Side-chain requirements of a nanobody against a peptidylprolyl isomerase

The site on this peptidylprolyl isomerase poses a mixed chemical problem. Aromatic and aliphatic side chains lie beside charged residues and a proline-rich loop, so a binder must cover nonpolar surface while satisfying the polar groups it takes out of water. Nothing here is measured in the laboratory: structures and outcomes alike are computed predictions.

Target sequence: MTAEEQTSEGQHTIPMEGEDITPKKDGELPMTGDKVFVHYVGTLLDGTHFDSSRDRGEKFSFELGKGQVIKAWDIGVATMKVGELCQLICKPEYAYGSAGSPPKIPPNATLVFEVSLRDFRMEE

Starting nanobody (VHH): QLQLVESGGGLVQAGGSMRLSCAASGSVSYYYYGWHRQAPGKQRELVAAIQDDSTYYDDSVKGRFTISRDNTKNTVYLQMNSLKVEDTAVYYCARKVPPQLNYDYWGQGTQVTVSS

Predicted structure:
């Protein structure tokens, strides 16, 4: 299942971290093994909020394509350019499946993430 | 780098109570925290979890254990009441965030021993 990419105008929560976007060459995408840095908001399909990196005041980072995150993210973030804001609709088989992630993510949940790619760089 | 330090374990009689603490070197607000336990020869298991105001409890501890946090002290607690011998284990505090699959930080654990 390919995550569906959509651009949204979420700029009323103006990222006061605009200075933390690292420009890359036009069209450059992160590669497997790169450390990527994002902001995100996660909701259930019904709109129930379950997480936000912005509420924590710091970017979330992970190594792309290494299974550190749900499958939908490894697939979806690999298609993003720095500065892009995308909506990832993650069916359960590309998320937490029948186990869910208690307390906030029930079994068999479809998750909606709005993900903003801030930076990526080769993992040292 | 986030550090998690558990404390409060020890020896207690069955039917007794004990409070575990997980002191974090950074904010505990807006993160997923779980208490896990591992008894000798058994796999580590999730006992209780907290994220914001939402909590989860394994069926084996429902009604007896309570997870909570104090954001001003950067500490997550596990209040354990009506303790049973089968609650004997090393208890670990761990943190993650969705969309992570695995916990990114673990404490070193604190031993809880319940004697009959």
């Amino acid at each position: 299942m390919t995550a569906e990419e959509q651009t949204s105008e979420g700029q009323h929560t103006i990222p006061m971290e605009g200075e933390d976007i690292t420009p890359k060459k036009d069209g450059e995408l992160p590669m497997t093994g790169d450390k990527v840095f994002v902001h995100y908001v996660g909701t259930l399909l019904d709109g129930t909020h379950f997480d936000s990196s912005r509420d924590r005041g710091e970017k979330f980072s992970f190594e792309l394509g290494k299974g550190q995150v749900i499958k939908a993210w490894d697939i979806g973030v690999a298609t993003m350019k720095v500065g892009e804001l995308c909506q990832l609709i993650c069916k359960p088989e590309y998320a937490y499946g029948s186990a869910g992630s208690p307390p906030k993510i029930p079994p068999n949940a479809t998750l909606v993430f709005e993900v903003s790619l801030r930076d990526f760089r080769m993992e040292e | 780098q986030l550090q998690l330090v558990e404390s409060g374990g020890g020896l207690v009689q069955a039917g007794g109570s004990m409070r575990l603490s997980c002191a974090a070197s950074g904010s505990v607000s807006y993160y997923y925290y779980g208490w896990h336990r591992q008894a000798p020869g058994k796999q580590r298991e999730l006992v209780a979890a907290i994220q914001d105001d939402s909590t989860y409890y394994d069926d084996s501890v429902k009604g007896r254990f309570t997870i909570s946090r104090d954001n001003t002290k950067n500490t997550v607690y596990l209040q354990m009441n009506s303790l049973k011998v089968e609650d004997t284990a090393v208890y670990y505090c761990a943190r993650k965030v969705p969309p992570q699959l695995n916990y990114d930080y673990w404490g070193q654990g604190t031993q809880v021993t319940v004697s009959s």

Numbering is sequential along each chain rather than by an antibody scheme. At the start, binder residues V97 to L101 in CDR3 meet a largely hydrophobic surface that includes target Y40, F60, V69, I70 and W73. CDR1 reaches target D55, R56 and E58, and shares the target's P102 to K104 loop with CDR2. Each design makes a swap in the incumbent, the best binder so far, and is compared with it.

1. L101V may leave the binder about as potent at binding the target as the incumbent. In CDR3, leucine rests against target V69, I70 and Y96. The shorter valine trades Y96 for Q68 and keeps the main-chain hydrogen bond to target Q68, which may explain the tolerance. The starting design remains the incumbent.

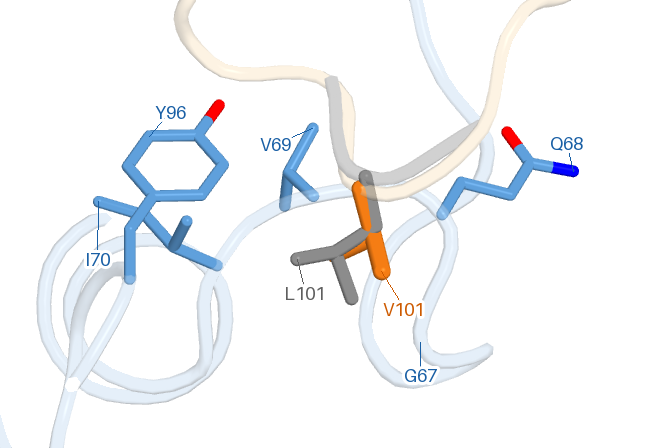
L101V, with the old side chain in gray, the new one in orange, and target Q68, V69, I70 and Y96 in blue. In every panel, a dashed line is a polar contact in that particular model; the description keeps to bonds found in a majority of the models.

2. Predicted affinity after L101E is greatly reduced, and the swap is dropped. The binder can no longer be placed reliably, so glutamate's contacts are unknown. Plausibly, a carboxylate pays heavily for shedding water beside target V69, I70 and Y96, where leucine sits.

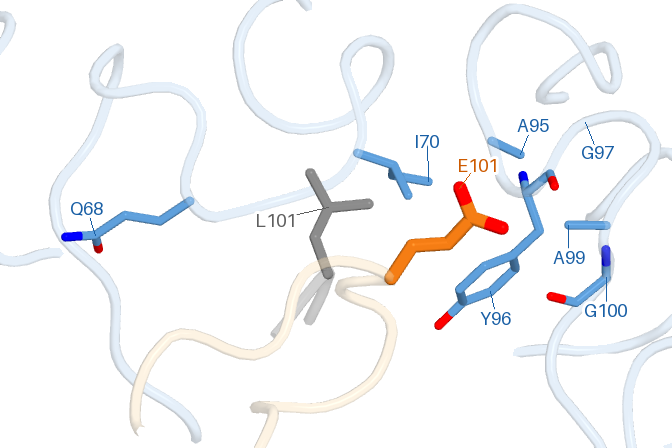
L101E with target Q68, I70, A95 and Y96.

3. Against the target, the S54A form is predicted to perform on a par with the incumbent. Both side chains at this CDR2 position touch target P103 and K104, suggesting that the hydroxyl adds little. Serine stays.

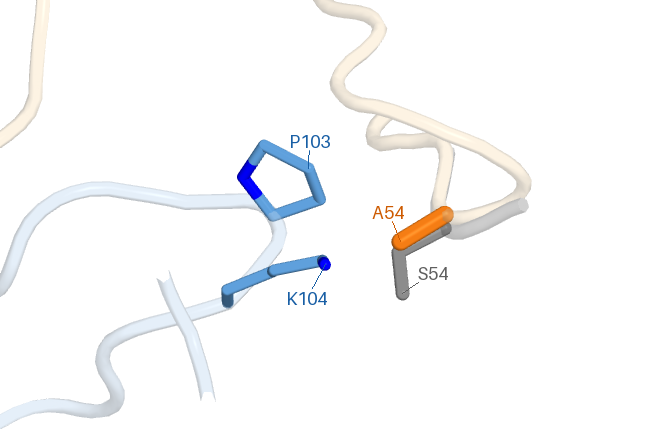
S54A with target P103 and K104.

4. Within the binder, Y33M increases predicted affinity. Neither residue at this CDR1 position contacts the target consistently. Elsewhere, binder Q51 loses its hydrogen bond to the target F50 backbone, and binder D52 loses its salt bridge to target K104. The contacts do not explain the gain, which may arise from packing within the nanobody. This design becomes the incumbent.

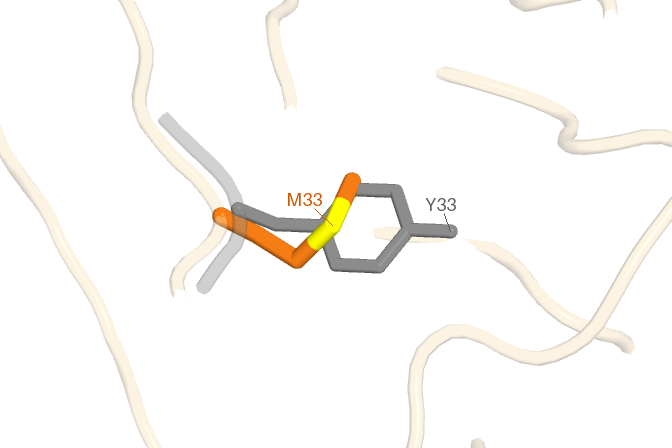
Y33M, with no target residue near enough to be drawn.

5. Y32A may render the binder about equally potent, relative to the new incumbent. There, Y32 in CDR1 hydrogen-bonds to the target F50 backbone and lies against P102, P103 and K104. Alanine gives up these contacts, and binder P98 leaves target I105. In possible compensation, the binder's Q51 hydrogen bond and D52 salt bridge return, and its L101 regains target Y96. The swap is not kept.

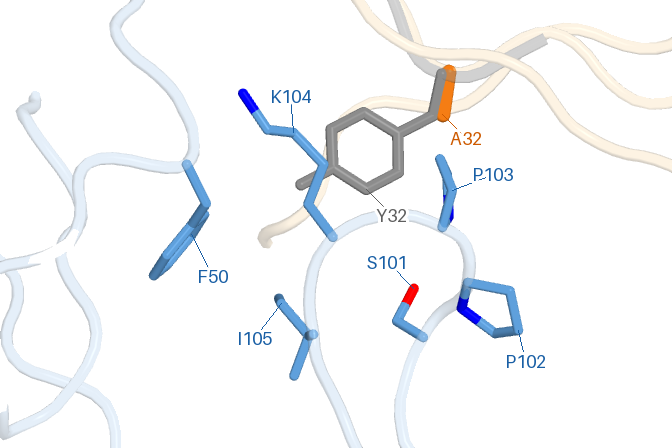
Y32A with target F50 and S101 to I105.

6. Computed affinity after Y32N is essentially unchanged. Asparagine replaces tyrosine's contacts with a hydrogen bond to the target P102 backbone. Binder Q51, D52 and L101 recover as with alanine, while binder L46 and S54 lose target P102 and K104, respectively. The exchanges appear to balance, and the incumbent stands.

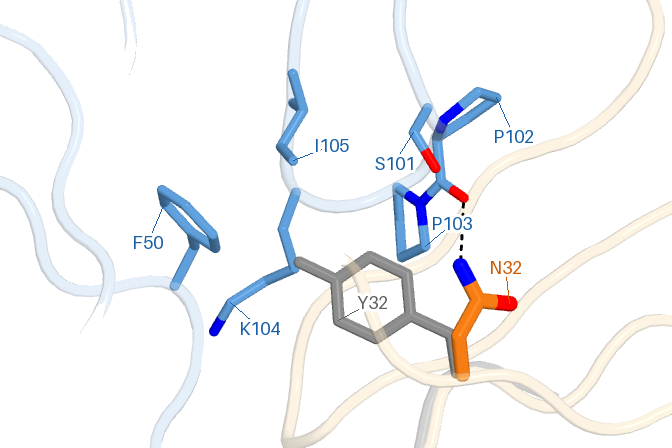
Y32N with target F50, P102, P103 and K104.

7. The M33F form is predicted to bind less well than the incumbent. Like methionine, phenylalanine makes no lasting target contact. The binder's Q51 and D52 interactions return, but its Y32 moves its hydrogen bond from target F50 to P102 and leaves K104, and framework L46 leaves target P102. Both aromatic residues tried here trail methionine, so a flexible chain may fit the nanobody better. M33 is retained.

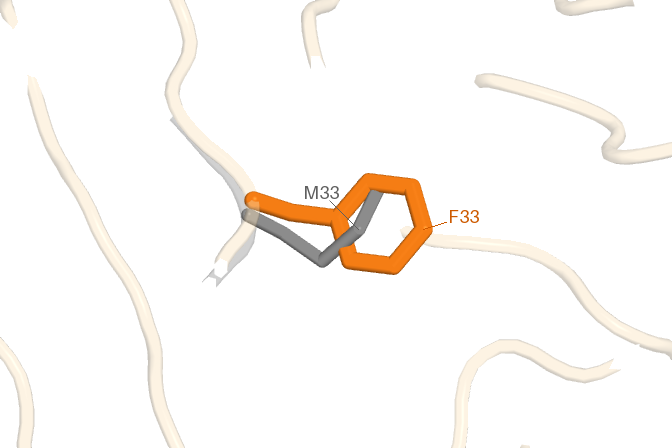
M33F, with no target residue within drawing range.

8. In CDR3, Q100M does not appreciably alter predicted affinity. Methionine preserves the contact with target F60 and adds one with Q68. The hydrogen bond to target Y96 comes from the binder's backbone and survives, so the glutamine amide seems dispensable. The swap is not carried forward.

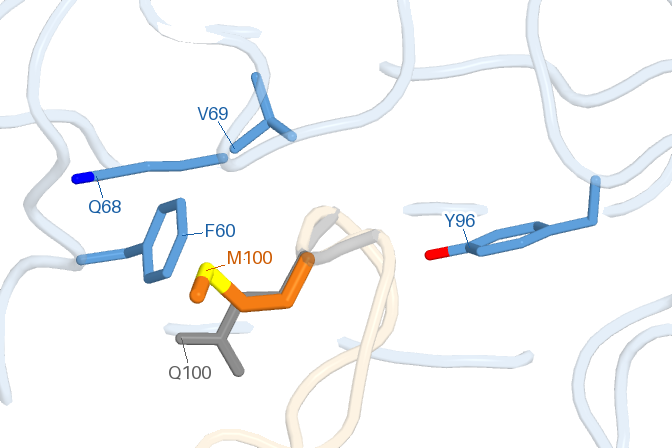
Q100M with target F60, Q68, V69 and Y96.

9. Y32S may leave the binder about as potent as the incumbent. Serine only grazes target P102 and P103 and lacks tyrosine's bond to F50. The surrounding contacts shift as they do with alanine, again suggesting that other residues can make up for the ring. The incumbent is unchanged.

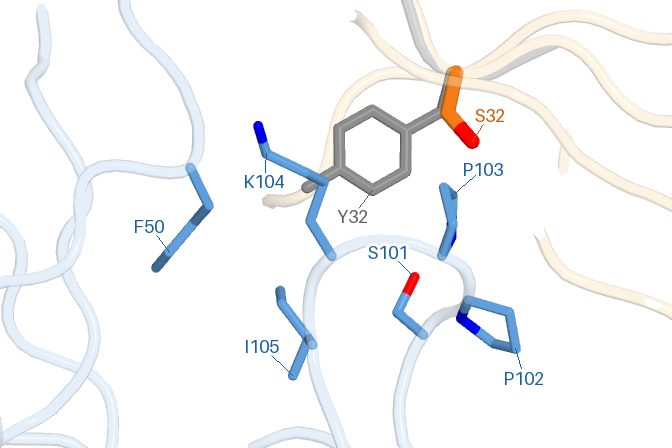
Y32S with target F50 and S101 to I105.

10. Modelled affinity after T55S is about the same. Either residue at this CDR2 position merely brushes target P103, so threonine's methyl group probably matters little. Binder D52 regains its salt bridge to target K104 without evident benefit, and threonine stays.

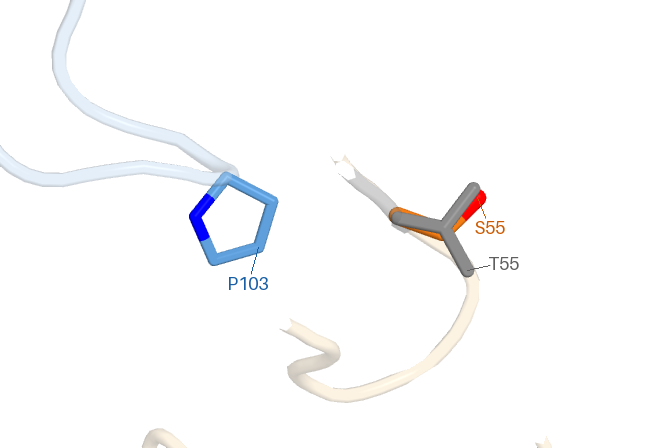
T55S with target P103.

11. Against the target, the P99F form is expected to perform worse than the incumbent. The CDR3 proline nestles against target Y40, F60 and W73 and makes a main-chain hydrogen bond with I70. Phenylalanine also reaches target V69, I70 and F113, but its backbone bonds to D51 and Y96 instead. Contacts outside CDR3 shift as with M33F. Proline's compact ring and constrained backbone may be worth more than added hydrophobic contact, and it is retained.

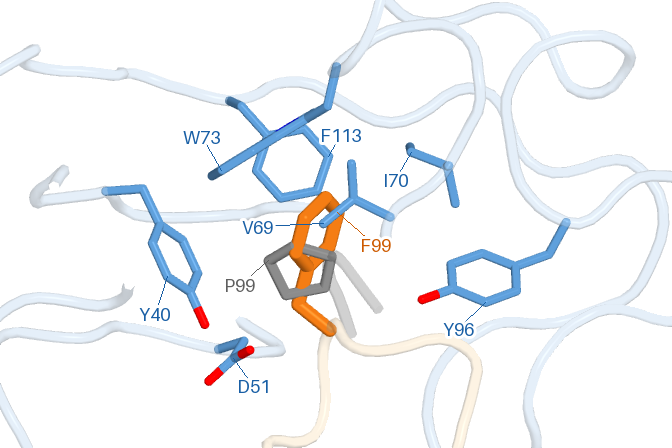
P99F with target Y40, D51, I70, W73, Y96 and F113.

12. Within CDR3, V97T sharply decreases predicted affinity and is discarded. Valine lies against target R56 and F60, whereas threonine keeps only F60. Binder P98 loses target I105 and binder Y32 its bond to target F50, although the binder's Q51 and D52 interactions return. Since the two side chains are similar in shape, the likely cost is a hydroxyl where a methyl group was sheltered.

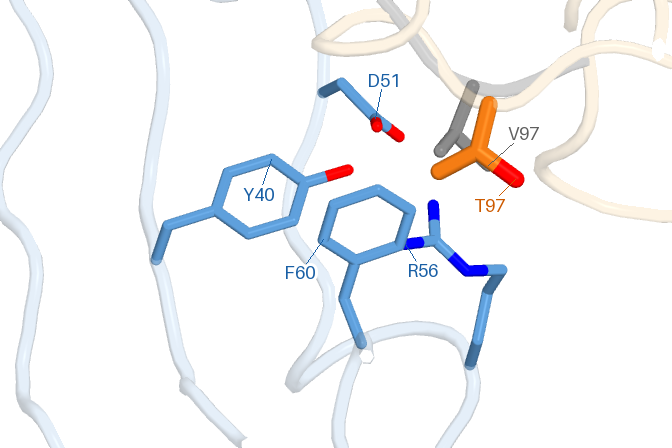
V97T with target Y40, D51, R56 and F60.

13. V97Y may render the binder less potent than the incumbent. Tyrosine keeps target R56 and F60 and adds a hydrogen bond to E58. The binder's Q51 and D52 interactions return, while its Y32 switches its bond from target F50 to P102 and leaves P103 and K104. The ring may be too bulky to seat as valine does, and valine stays.

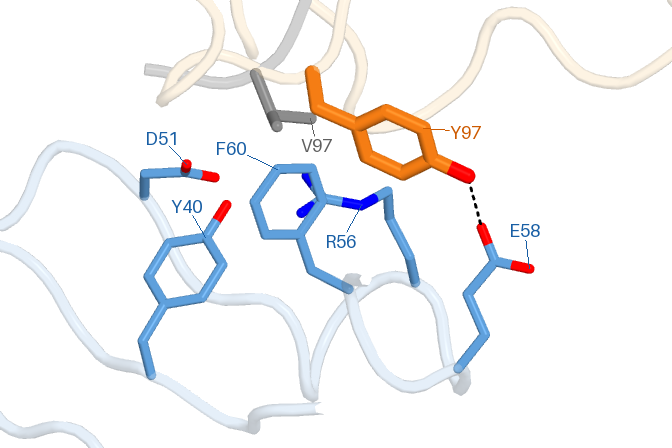
V97Y with target R56, E58 and F60.

14. Predicted affinity after Y32I is improved. Isoleucine gives up tyrosine's bond to target F50 and only skims S101, P102 and P103. Binder Q51 again bonds to target F50, and binder D52 both lies against and forms a salt bridge with target K104. Those polar bonds also return with alanine, asparagine and serine, so they cannot alone explain the gain; a branched nonpolar chain may support the loop better. This design, Y32I+Y33M, becomes the incumbent.

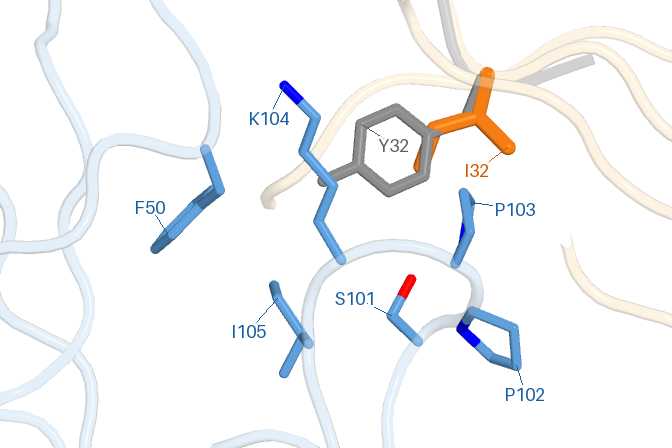
Y32I with target F50, S101, P102, P103 and K104.

15. On this new background, the V97Y form is again predicted to perform worse than the incumbent. Tyrosine adds the bond to target E58 to valine's contacts with R56 and F60, this time without changes elsewhere. That points to a local misfit rather than an effect through binder position 32. The swap is dropped.

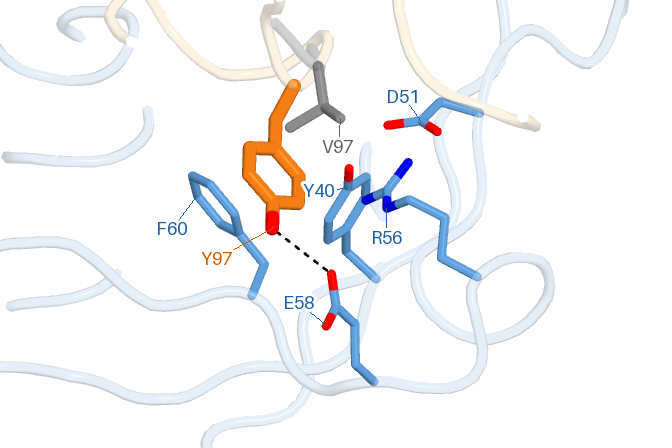
V97Y with target Y40, D51, R56, E58 and F60.

16. The L101R swap leaves computed affinity about level. Arginine exchanges target I70 and Y96 for G67, keeps V69 and the main-chain bond with Q68, and adds a hydrogen bond to the V69 backbone. Unlike glutamate, it can offer a long aliphatic stem and donate to a carbonyl, which may be why its charge is tolerated. Leucine stays.

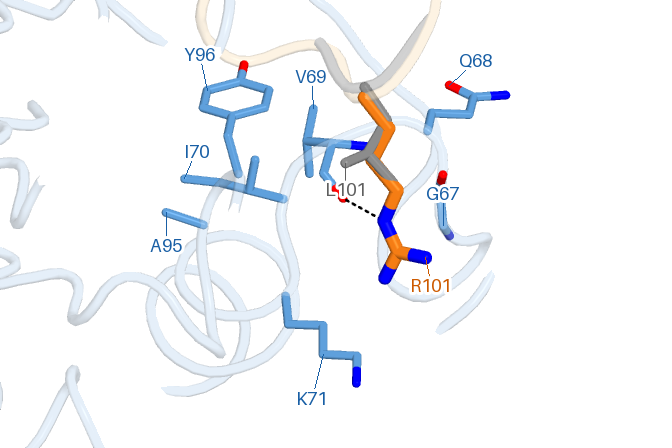
L101R with target G67, Q68, V69, I70 and Y96.

17. L101V may once more leave the binder as potent as the incumbent. Valine touches target Q68 and V69, now losing both I70 and Y96, but the main-chain bond with Q68 persists. Leucine's full reach appears unnecessary, and the incumbent stands.

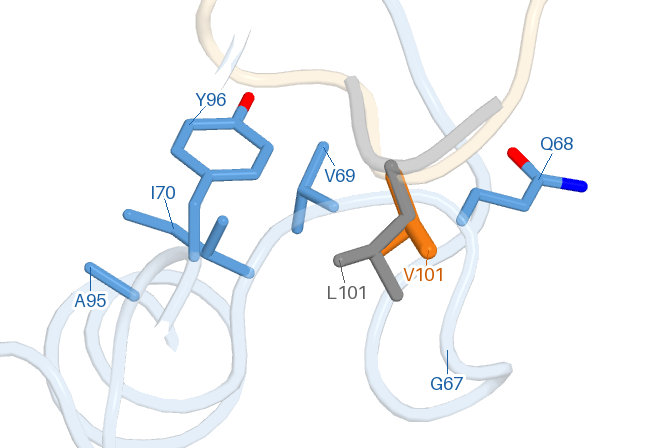
L101V with target Q68, V69, I70 and Y96.

The best design overall is Y32I+Y33M, which is predicted to bind far better than the start, with a confidently modelled interface.

Final sequence: QLQLVESGGGLVQAGGSMRLSCAASGSVSYYIMGWHRQAPGKQRELVAAIQDDSTYYDDSVKGRFTISRDNTKNTVYLQMNSLKVEDTAVYYCARKVPPQLNYDYWGQGTQVTVSS

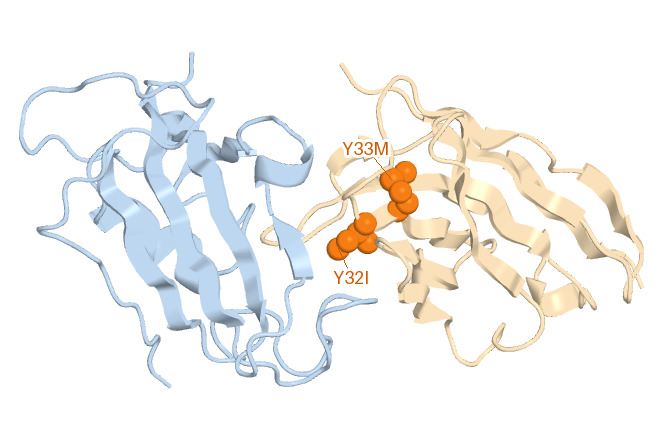
The final complex, with the target in pale blue, the binder in pale orange and the side chains of Y32I+Y33M as orange spheres.

The predictions favor an interface carried by CDR3. Binder position 97 suits a compact nonpolar valine against target R56 and F60, and position 99 suits proline against target Y40, F60 and W73. Binder positions 100 and 101 hydrogen-bond through their backbones and are more permissive, accepting glutamine or methionine at the first and leucine, valine or arginine at the second. Binder Y30, Y31, Q51, D52, Y56, K96 and P98 supply further contacts, although their preferences are untested.

In CDR1, the predictions favor isoleucine at 32 and methionine at 33, both nonpolar and nonaromatic, despite little or no direct target contact. They argue against tyrosine or phenylalanine at binder position 33, tyrosine at 97 and phenylalanine at 99, and most strongly against threonine at 97 and glutamate at 101.